# A nanobody against a PadR family transcriptional regulator from Nonomuraea

## The surface and the starting binder

The binder covers a surface made mostly of helices, with a few loop residues at its edge. The target is a PadR family transcriptional regulator from Nonomuraea, and the sequence shown may be only one domain of it.

Target sequence: MLPFVLLALAEAPMHGYVLAARMADLSFRRAAEDPSVVYRVLRQLAADDMVTDEWVLGDDAPPRRTYRLTPSGEAYLHERAADLRRQARRIEVFLDRYRQLFPHETAADSTSRRTREPRTPDGRKASG

The binder is a nanobody, a single antibody domain that reaches its target mainly through three loops, CDR1, CDR2 and CDR3. Residues in both chains are numbered sequentially along the sequences shown.

Starting binder sequence: QVQLVESGGGLVQAGGSLRLSCAASGFPYNVHLMRWYRQAPGKEREWVAAILTSEGSAYYADSVKGRFTISRDNAKNTVYLQMNSLKPEDTAVYYCNVISSESEDSQRAYWGQGTQVTVSA

This is the structural model for those sequences.
Amino acid sequence: MLPFVLLALAEAPMHGYVLAARMADLSFRRAAEDPSVVYRVLRQLAADDMVTDEWVLGDDAPPRRTYRLTPSGEAYLHERAADLRRQARRIEVFLDRYRQLFPHETAADSTSRRTREPRTPDGRKASG
Amino acid sequence: QVQLVESGGGLVQAGGSLRLSCAASGFPYNVHLMRWYRQAPGKEREWVAAILTSEGSAYYADSVKGRFTISRDNAKNTVYLQMNSLKPEDTAVYYCNVISSESEDSQRAYWGQGTQVTVSA
Repeated sequence: MLPFVLLALAEAPMHGYVLAARMADLSFRRAAEDPSVVYRVLRQLAADDMVTDEWVLGDDAPPRRTYRLTPSGEAYLHERAADLRRQARRIEVFLDRYRQLFPHETAADSTSRRTREPRTPDGRKASG
Repeated sequence: QVQLVESGGGLVQAGGSLRLSCAASGFPYNVHLMRWYRQAPGKEREWVAAILTSEGSAYYADSVKGRFTISRDNAKNTVYLQMNSLKPEDTAVYYCNVISSESEDSQRAYWGQGTQVTVSA
């Protein structure tokens, strides 16, 4: 989740509420179940000088915090992107090996089982 | 245990150069980012430079671009800060900082004890 918060802030500065919604939309289960997880991530990033925040006064709304990447936060985003690329390669190695060992258990698994277990009608002597 | 060992600080005249080193060891997980910060007396600590552990790409604060170069020894988890064309305003305690994984889903910042750099007019 943390790298995706950095990525979102690289697109534009935004309120913590918007970030929480973005993380839930990306199907991060923790963010969907407990939006405060995103605020904890933001607090950690701020403590590490990866983001800054400023209060933005709305017309008739309470002040809201807008978060923004710092230069160090942008550097960190690039490192986390490289790390995710390495993780993706490891995942692909696992899936390739898995597919080699179990060629009918991947995305086509249910199709293979359905094919090998036909529903025989009563008196399927119609084949003969 | 985690160790950050800084060295290379000292007294130098304006226009001079110094090279700081920070050796990092004992991290239980991958080190993601190595950074330099500095703090002058009576001022807040400020970020100076960062280097990525994966690609070695370097990033700098505007105040030091063109004068400072961060680099890394790939074999040793050691980061260097080459400081050229030093100015009196570069006088500060320089801190090594490391961002490392604490677990699969968390990170932690580690700080060195600092090394003094003094630039005389």

Two sides of the surface differ in character. Around the target's N-terminus, Met1, Leu2, Pro3 and Phe4 offer mostly greasy contacts, with Gln44, Leu45 and Asp48 nearby. The helical stretch from Pro71 to Arg86 is more polar, and mixes acids (Glu79, Asp83) with bases (Arg80, Arg85, Arg86).

All structures and binding outcomes here are computed, not measured in the laboratory.

## Trial 1: Ser101 to Trp and Gln107 to Tyr

In simulations of the complex with the target, the variant with Ser101 to Trp and Gln107 to Tyr, both in CDR3, is predicted to bind more favorably than the baseline, which here is the starting binder. Both changes are carried forward. The start is not placed confidently, so its contacts cannot be compared. In the new model, Trp101 lies against the target's Tyr76, Glu79, Arg80 and Asp83 and hydrogen-bonds to Asp83. Tyr107 rests on Leu2, Gln44, Leu45, Asp48 and Tyr76, hydrogen-bonds to Asp48, and pairs with Gln44 through both backbone and side chain. A likely reason is that two aromatic side chains bury more surface than Ser and Gln, though the trial does not separate them.

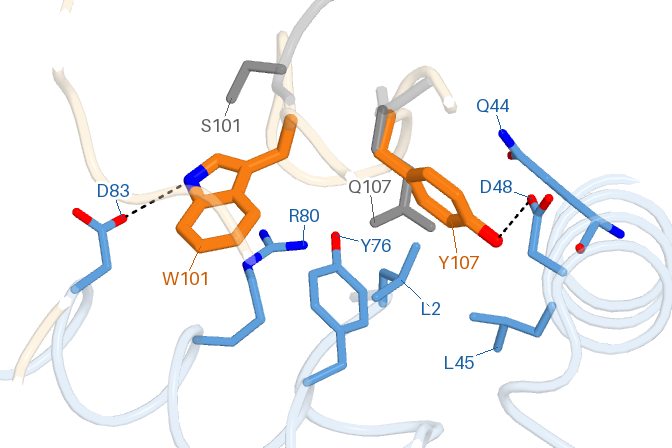
Ser101 to Trp and Gln107 to Tyr, with the old side chains in gray, the new ones in orange and target residues including Leu2, Gln44, Asp48, Arg80 and Asp83 in blue. Only one of the repeated predictions is pictured each time, with dashes for its possible hydrogen bonds; only those that persist from model to model count as bonds in the text.

## Trial 2: Ser54 to Gly and Asp105 to Lys

In the event of Ser54 to Gly in CDR2 together with Asp105 to Lys in CDR3, affinity for the target will probably decrease, and by a large margin. The baseline stays as it was. There, Ser54 hydrogen-bonds to the target's Glu79 through both backbone and side chain. The Asp105 side chain hydrogen-bonds to the backbone of Met1 and Leu2, touches Met1, and forms a salt bridge with the target's Arg30. The variant is not placed with confidence, so no new contacts can be read. Lys105 would probably repel Arg30, where Asp105 attracts it.

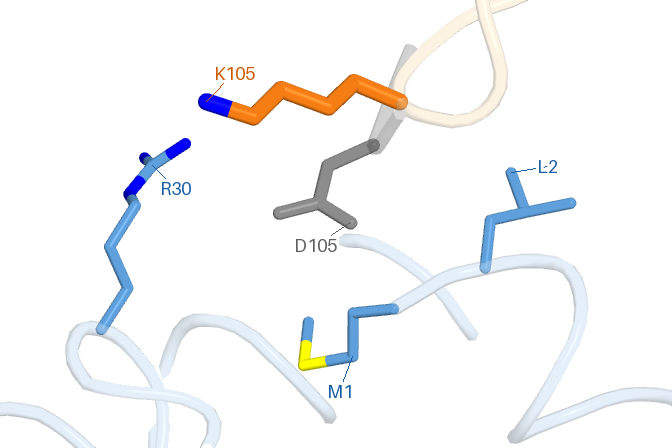
Asp105 to Lys, shown with the target's Met1, Leu2 and Arg30.

## Trial 3: Asp105 to Asn and Tyr107 to Leu

Change: Asp105 to Asn and Tyr107 to Leu, both in CDR3. Predicted effect on the binder's hold on the target: much looser. Neither change is kept. The baseline Asp105 holds the start of the target chain and Arg30, while Tyr107 covers Leu2, Leu45 and Tyr76 and hydrogen-bonds to Gln44 and Asp48. The model gives no dependable contacts for the replacements. Asn has no charge to offer Arg30 and Leu has no polar group for Asp48, so lost polar contacts may explain the drop; the share of each change is unknown.

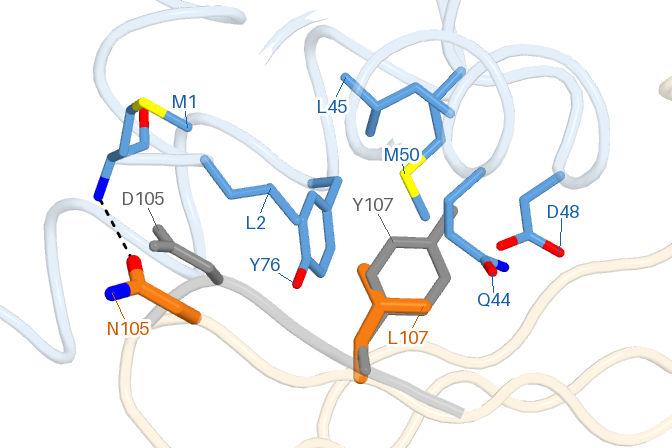
Asp105 to Asn and Tyr107 to Leu, shown with target residues including Met1, Leu2, Gln44, Asp48 and Met50.

## Trial 4: His32 to Lys

In simulations of the complex with the target, the His32 to Lys variant is predicted to bind about as favorably as the baseline, which therefore keeps His32. This CDR1 residue makes only marginal contact with the target's Glu79. Lys32 sits near Arg86, and elsewhere the binder's Glu104 gains contact with the target's Pro3. The like charges of Lys32 and Arg86 may cancel whatever the new contact adds.

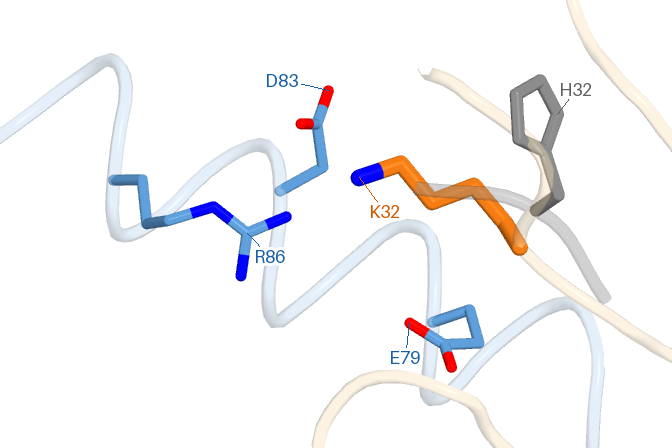
His32 to Lys, shown with the target's Glu79, Asp83 and Arg86.

## Trial 5: Val31 to Ile

In the event of Val31 to Ile, affinity for the target will probably decrease. The baseline keeps Val31, a CDR1 residue that rests against the target's Glu79. Ile is also greasy and only slightly larger, and the variant's position is uncertain. The contacts do not explain the loss.

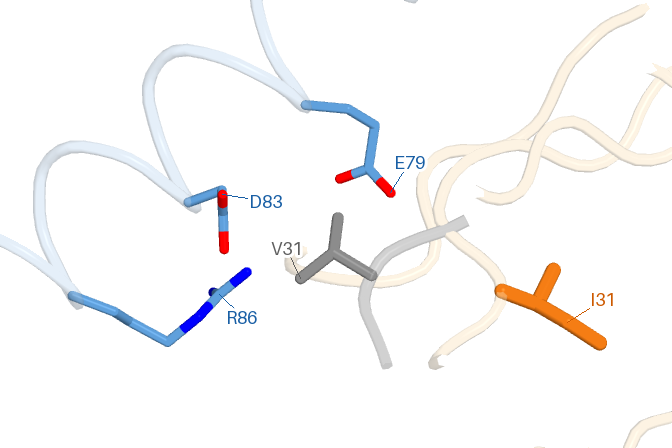
Val31 to Ile, laid onto the earlier design's pose, with the target's Glu79, Asp83 and Arg86.

## Trial 6: Ser54 to Gly and Tyr107 to Phe

Change: Ser54 to Gly in CDR2 and Tyr107 to Phe in CDR3. Predicted effect on the binder's hold on the target: looser. The baseline is unchanged. Its Ser54 hydrogen-bonds to the target's Glu79, and its Tyr107 combines broad contact around Leu2 and Leu45 with hydrogen bonds to Gln44 and Asp48. No reliable contacts are modeled for Gly54 or Phe107. Both replacements remove a hydroxyl group, which probably costs polar contacts, but the trial cannot say which loss matters more.

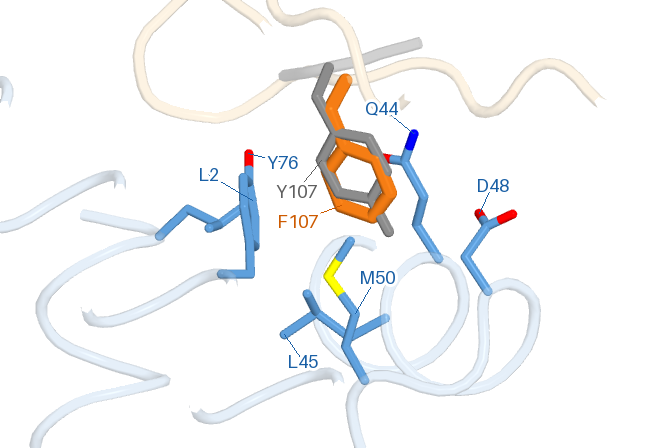
Tyr107 to Phe, shown with target residues including Leu2, Gln44, Leu45, Asp48 and Met50.

## Trial 7: Leu33 to Glu and Tyr59 to Glu

In simulations of the complex with the target, the variant with Leu33 to Glu in CDR1 and Tyr59 to Glu in CDR2 is predicted to bind far less favorably than the baseline, which keeps Leu33 and Tyr59. Leu33 lies against the target's Ala75, Tyr76 and Glu79. Tyr59 covers Glu74 and Ala75 and hydrogen-bonds to His78. The variant has no trustworthy placement. Two added negative charges close to the target's Glu74 and Glu79 would probably be repelled, though the two positions are not tested apart.

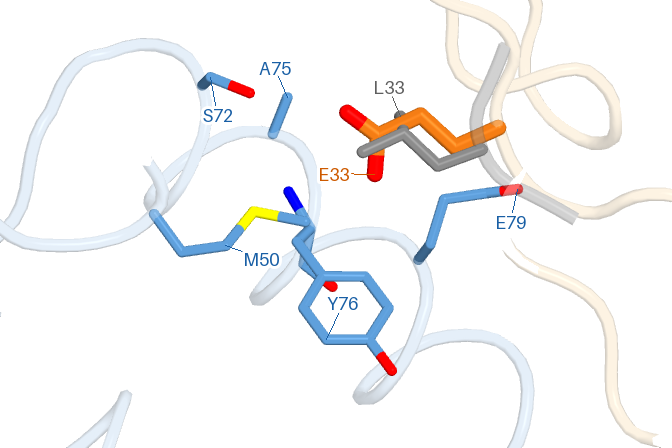
Leu33 to Glu, laid onto the earlier design's pose, with target residues including Ser72, Ala75, Tyr76 and Glu79.

## Trial 8: Glu104 to Val and Tyr107 to Phe

In the event of Glu104 to Val and Tyr107 to Phe, both in CDR3, affinity for the target will probably decrease. Neither change is carried forward. In the baseline, the backbone of Glu104 hydrogen-bonds to the target's Arg80, and Tyr107 makes its contacts with Leu2, Gln44, Leu45, Asp48 and Tyr76. The variant's contacts are too uncertain to list. Phe107 keeps the aromatic ring but cannot replace the side-chain hydrogen bonds, a plausible part of the loss.

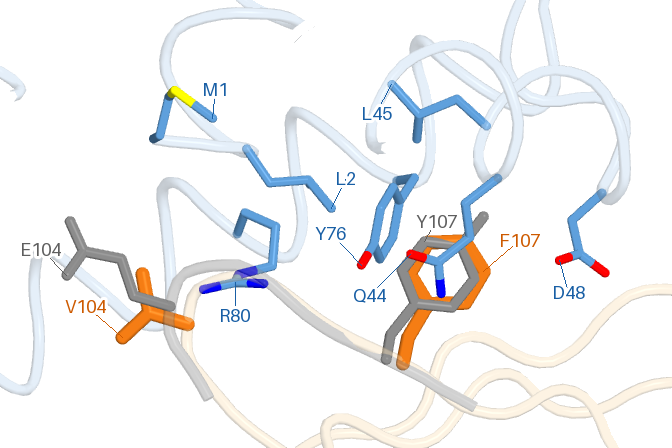
Glu104 to Val and Tyr107 to Phe, shown with target residues including Met1, Leu2, Gln44, Asp48 and Arg80.

## Trial 9: Val31 to Leu and Tyr107 to Phe

Change: Val31 to Leu in CDR1 and Tyr107 to Phe in CDR3. Predicted effect on the binder's hold on the target: looser. The baseline retains Val31, against the target's Glu79, and Tyr107, with its hydrogen bonds to Gln44 and Asp48. The model does not settle on a position for either new side chain. The missing Tyr hydroxyl may again contribute, but the change at Val31 could matter as well.

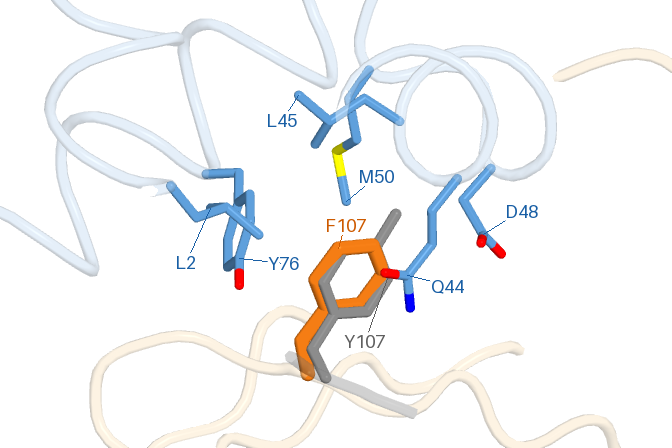
Tyr107 to Phe, shown with target residues including Leu2, Gln44, Leu45, Asp48 and Tyr76.

## Trial 10: Ser54 to Asn

In simulations of the complex with the target, the Ser54 to Asn variant is predicted to bind less favorably than the baseline, so Ser54 stays. This CDR2 residue hydrogen-bonds to the target's Glu79 through its backbone and its side chain. Asn54 has no confident contacts. Asn is polar too, so its larger size is a more likely problem than a lack of hydrogen-bonding ability.

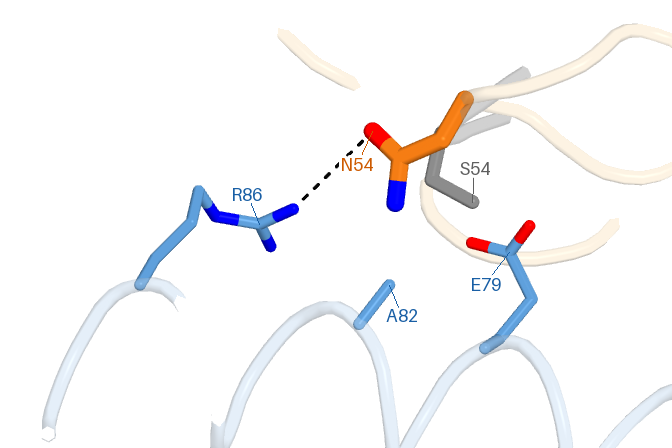
Ser54 to Asn, shown with the target's Glu79, Ala82 and Arg86.

## Trial 11: Leu52 to Tyr and Ser103 to Arg

In the event of Leu52 to Tyr in CDR2 and Ser103 to Arg in CDR3, affinity for the target will probably decrease. The baseline is kept. Its Leu52 lies against the target's Ala75, His78 and Glu79, while Ser103 only grazes Arg80. The variant's pose is unreliable. Arg103 would bring a positive charge toward Arg80, which may be unfavorable, but the trial does not isolate that effect.

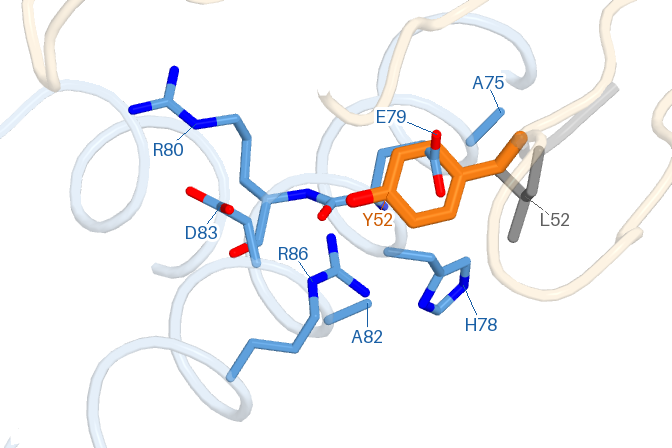
Leu52 to Tyr, laid onto the earlier design's pose, with target residues including Ala75, His78, Glu79 and Ala82.

## Trial 12: Ala50 to Tyr

Change: Ala50 to Tyr, in CDR2. Predicted effect on the binder's hold on the target: neither tighter nor looser. The baseline keeps Ala50, which has slight contact with the target's Ala75. Tyr50 reaches Pro71, Ser72 and Ala75, but the binder's Trp47 loses its contact with Ser72 and Tyr59 loses Ala75. The larger side chain seems to take over surface its neighbors already covered.

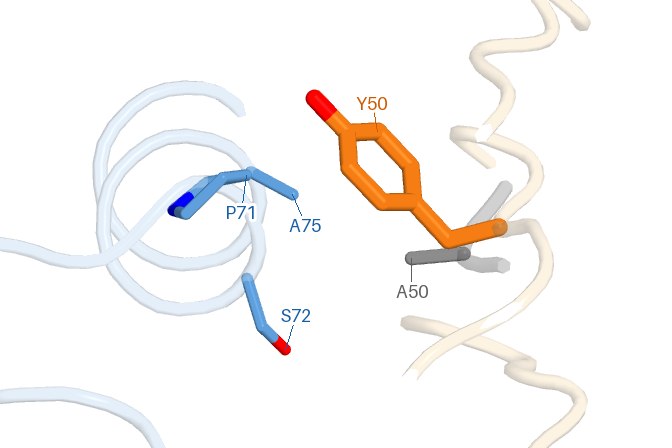
Ala50 to Tyr, shown with the target's Pro71, Ser72 and Ala75.

## Trial 13: Arg35 to Asn

In simulations of the complex with the target, the Arg35 to Asn variant is predicted to bind more favorably than the baseline, and Asn35 is carried forward. In CDR1, the Arg35 side chain hydrogen-bonds to Ser72 and to the backbone of Asp48 on the target. Asn35 has only light contact with Ser72. Around it, the binder's Tyr37 gains a hydrogen bond to Ser72, Glu55 a salt bridge with Arg85, and Tyr107 contact with Met50, while Tyr59 loses Ala75. The smaller side chain may let its neighbors settle better, which would offset its own lost bonds.

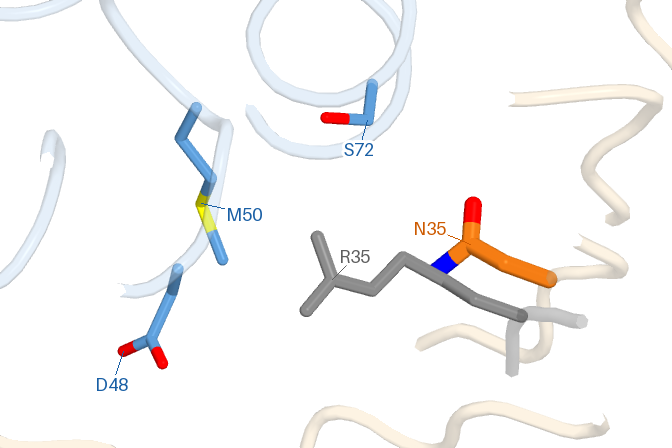
Arg35 to Asn, shown with the target's Asp48, Met50 and Ser72.

## Trial 14: His32 to Lys and Trp101 to Leu

In the event of His32 to Lys in CDR1 and Trp101 to Leu in CDR3, affinity for the target will probably increase. Both changes join the baseline. Lys32 now lies along the target's Glu79 and forms a salt bridge with Asp83, although Arg86 is still close. Trp101 touches Arg80 and Asp83; Leu101 keeps only Arg80. Asn35 gains a hydrogen bond to Ser72, while Tyr37 and Trp47 lose contacts there and Thr53 loses a hydrogen bond to Glu79. The smaller Leu101 may leave Lys32 room to reach Asp83. Lys32 alone made no predicted difference in an earlier baseline, and Leu101 alone is untested.

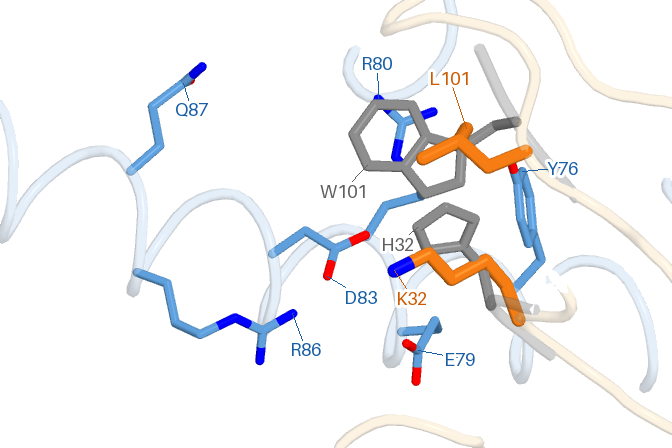
His32 to Lys and Trp101 to Leu, shown with target residues including Glu79, Arg80, Asp83 and Arg86.

## Trial 15: Leu52 to Thr and Glu104 to Phe

Change: Leu52 to Thr in CDR2 and Glu104 to Phe in CDR3. Predicted effect on the binder's hold on the target: tighter. Both are carried forward. Leu52 covers the target's Ala75, His78 and Glu79, whereas Thr52 keeps only Glu79. Glu104 gives up a salt bridge with Arg80, but Phe104 retains the backbone hydrogen bond to that residue and reaches Pro3, Phe4 and Leu84. Glu55 also gains contact with Ala82, and Tyr59 with Ala75. A greasy ring suits that greasy patch, a probable source of the gain, though the two changes are not separated.

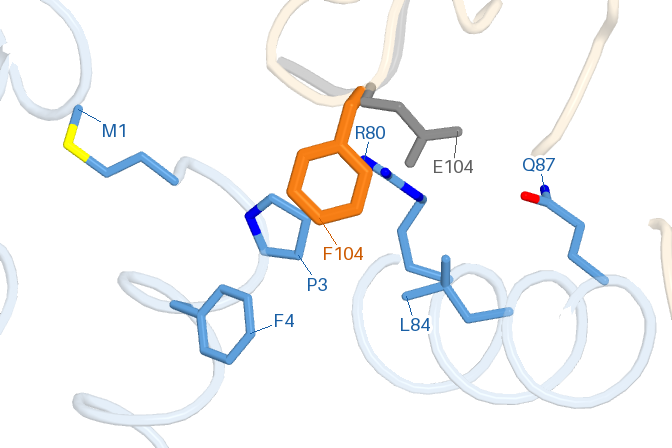
Glu104 to Phe, shown with target residues including Pro3, Phe4, Arg80 and Leu84.

## Trial 16: Thr52 to Tyr and Ala109 to Tyr

In simulations of the complex with the target, the variant with Thr52 to Tyr in CDR2 and Ala109 to Tyr in CDR3 is predicted to bind far less favorably than the baseline, which keeps Thr52 and Ala109. Thr52 rests on the target's Glu79 and Ala109 on Asp48. Neither Tyr is placed confidently. Both replacements are much larger, so crowding is a reasonable suspicion, with no way to divide the blame.

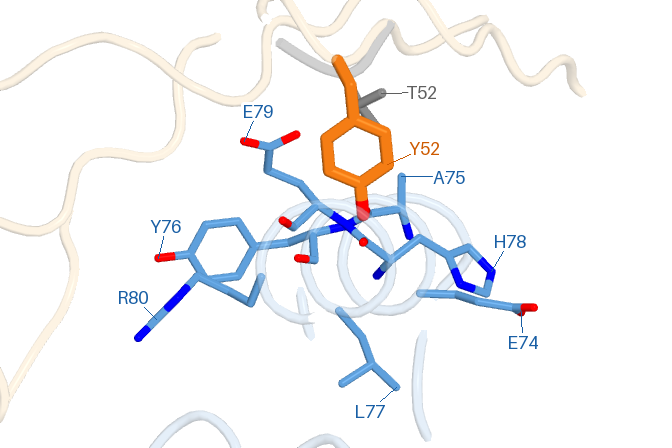
Thr52 to Tyr, laid onto the earlier design's pose, with target residues including Ala75, His78, Glu79 and Arg80.

## The final design

The best design overall is the one from trial 15. It differs from the start by Lys32, Asn35, Thr52, Leu101, Phe104 and Tyr107, and is predicted to bind far better than the start, with a confidently modeled interface.

Final binder sequence: QVQLVESGGGLVQAGGSLRLSCAASGFPYNVKLMNWYRQAPGKEREWVAAITTSEGSAYYADSVKGRFTISRDNAKNTVYLQMNSLKPEDTAVYYCNVISLESFDSYRAYWGQGTQVTVSA

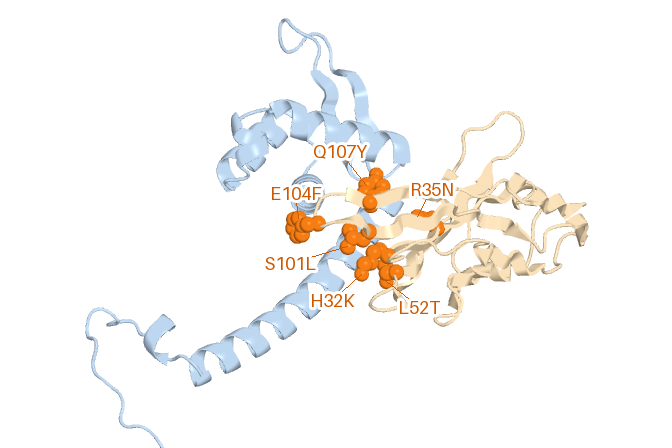
The whole final complex, with the target in pale blue, the binder in pale orange and the side chains that differ from the start as orange spheres.

## What this target wants from a binder

The predictions favor a CDR3 that grips the target's N-terminal end. Position 107 favors Tyr, which joins an aromatic ring to hydrogen bonds with Gln44 and Asp48; Phe and Leu fared worse there, though always alongside another change. Position 105 favors Asp, whose side chain holds the backbone of Met1 and Leu2; Lys and Asn came with large predicted losses, again in pairs. Position 104 appears to suit a large greasy side chain against Pro3, Phe4 and Leu84.

Along the helix, position 54 favors the small, polar Ser beside Glu79, and Asn alone is predicted to weaken binding. Position 35 favors Asn over Arg, the clearest predicted gain from a single change. Lys32 can pair with Asp83, but its benefit appeared only together with Leu101. Leu33 and Tyr59 supply contact around Ala75.

The predictions advise against acidic side chains at positions 33 and 59, near Glu74 and Glu79, and against a positive charge at 105. They also caution against Tyr at 52, which lost in both pairs that included it, and against enlarging Val31, although the contacts do not show why. Tyr at 50 is tolerated but adds nothing.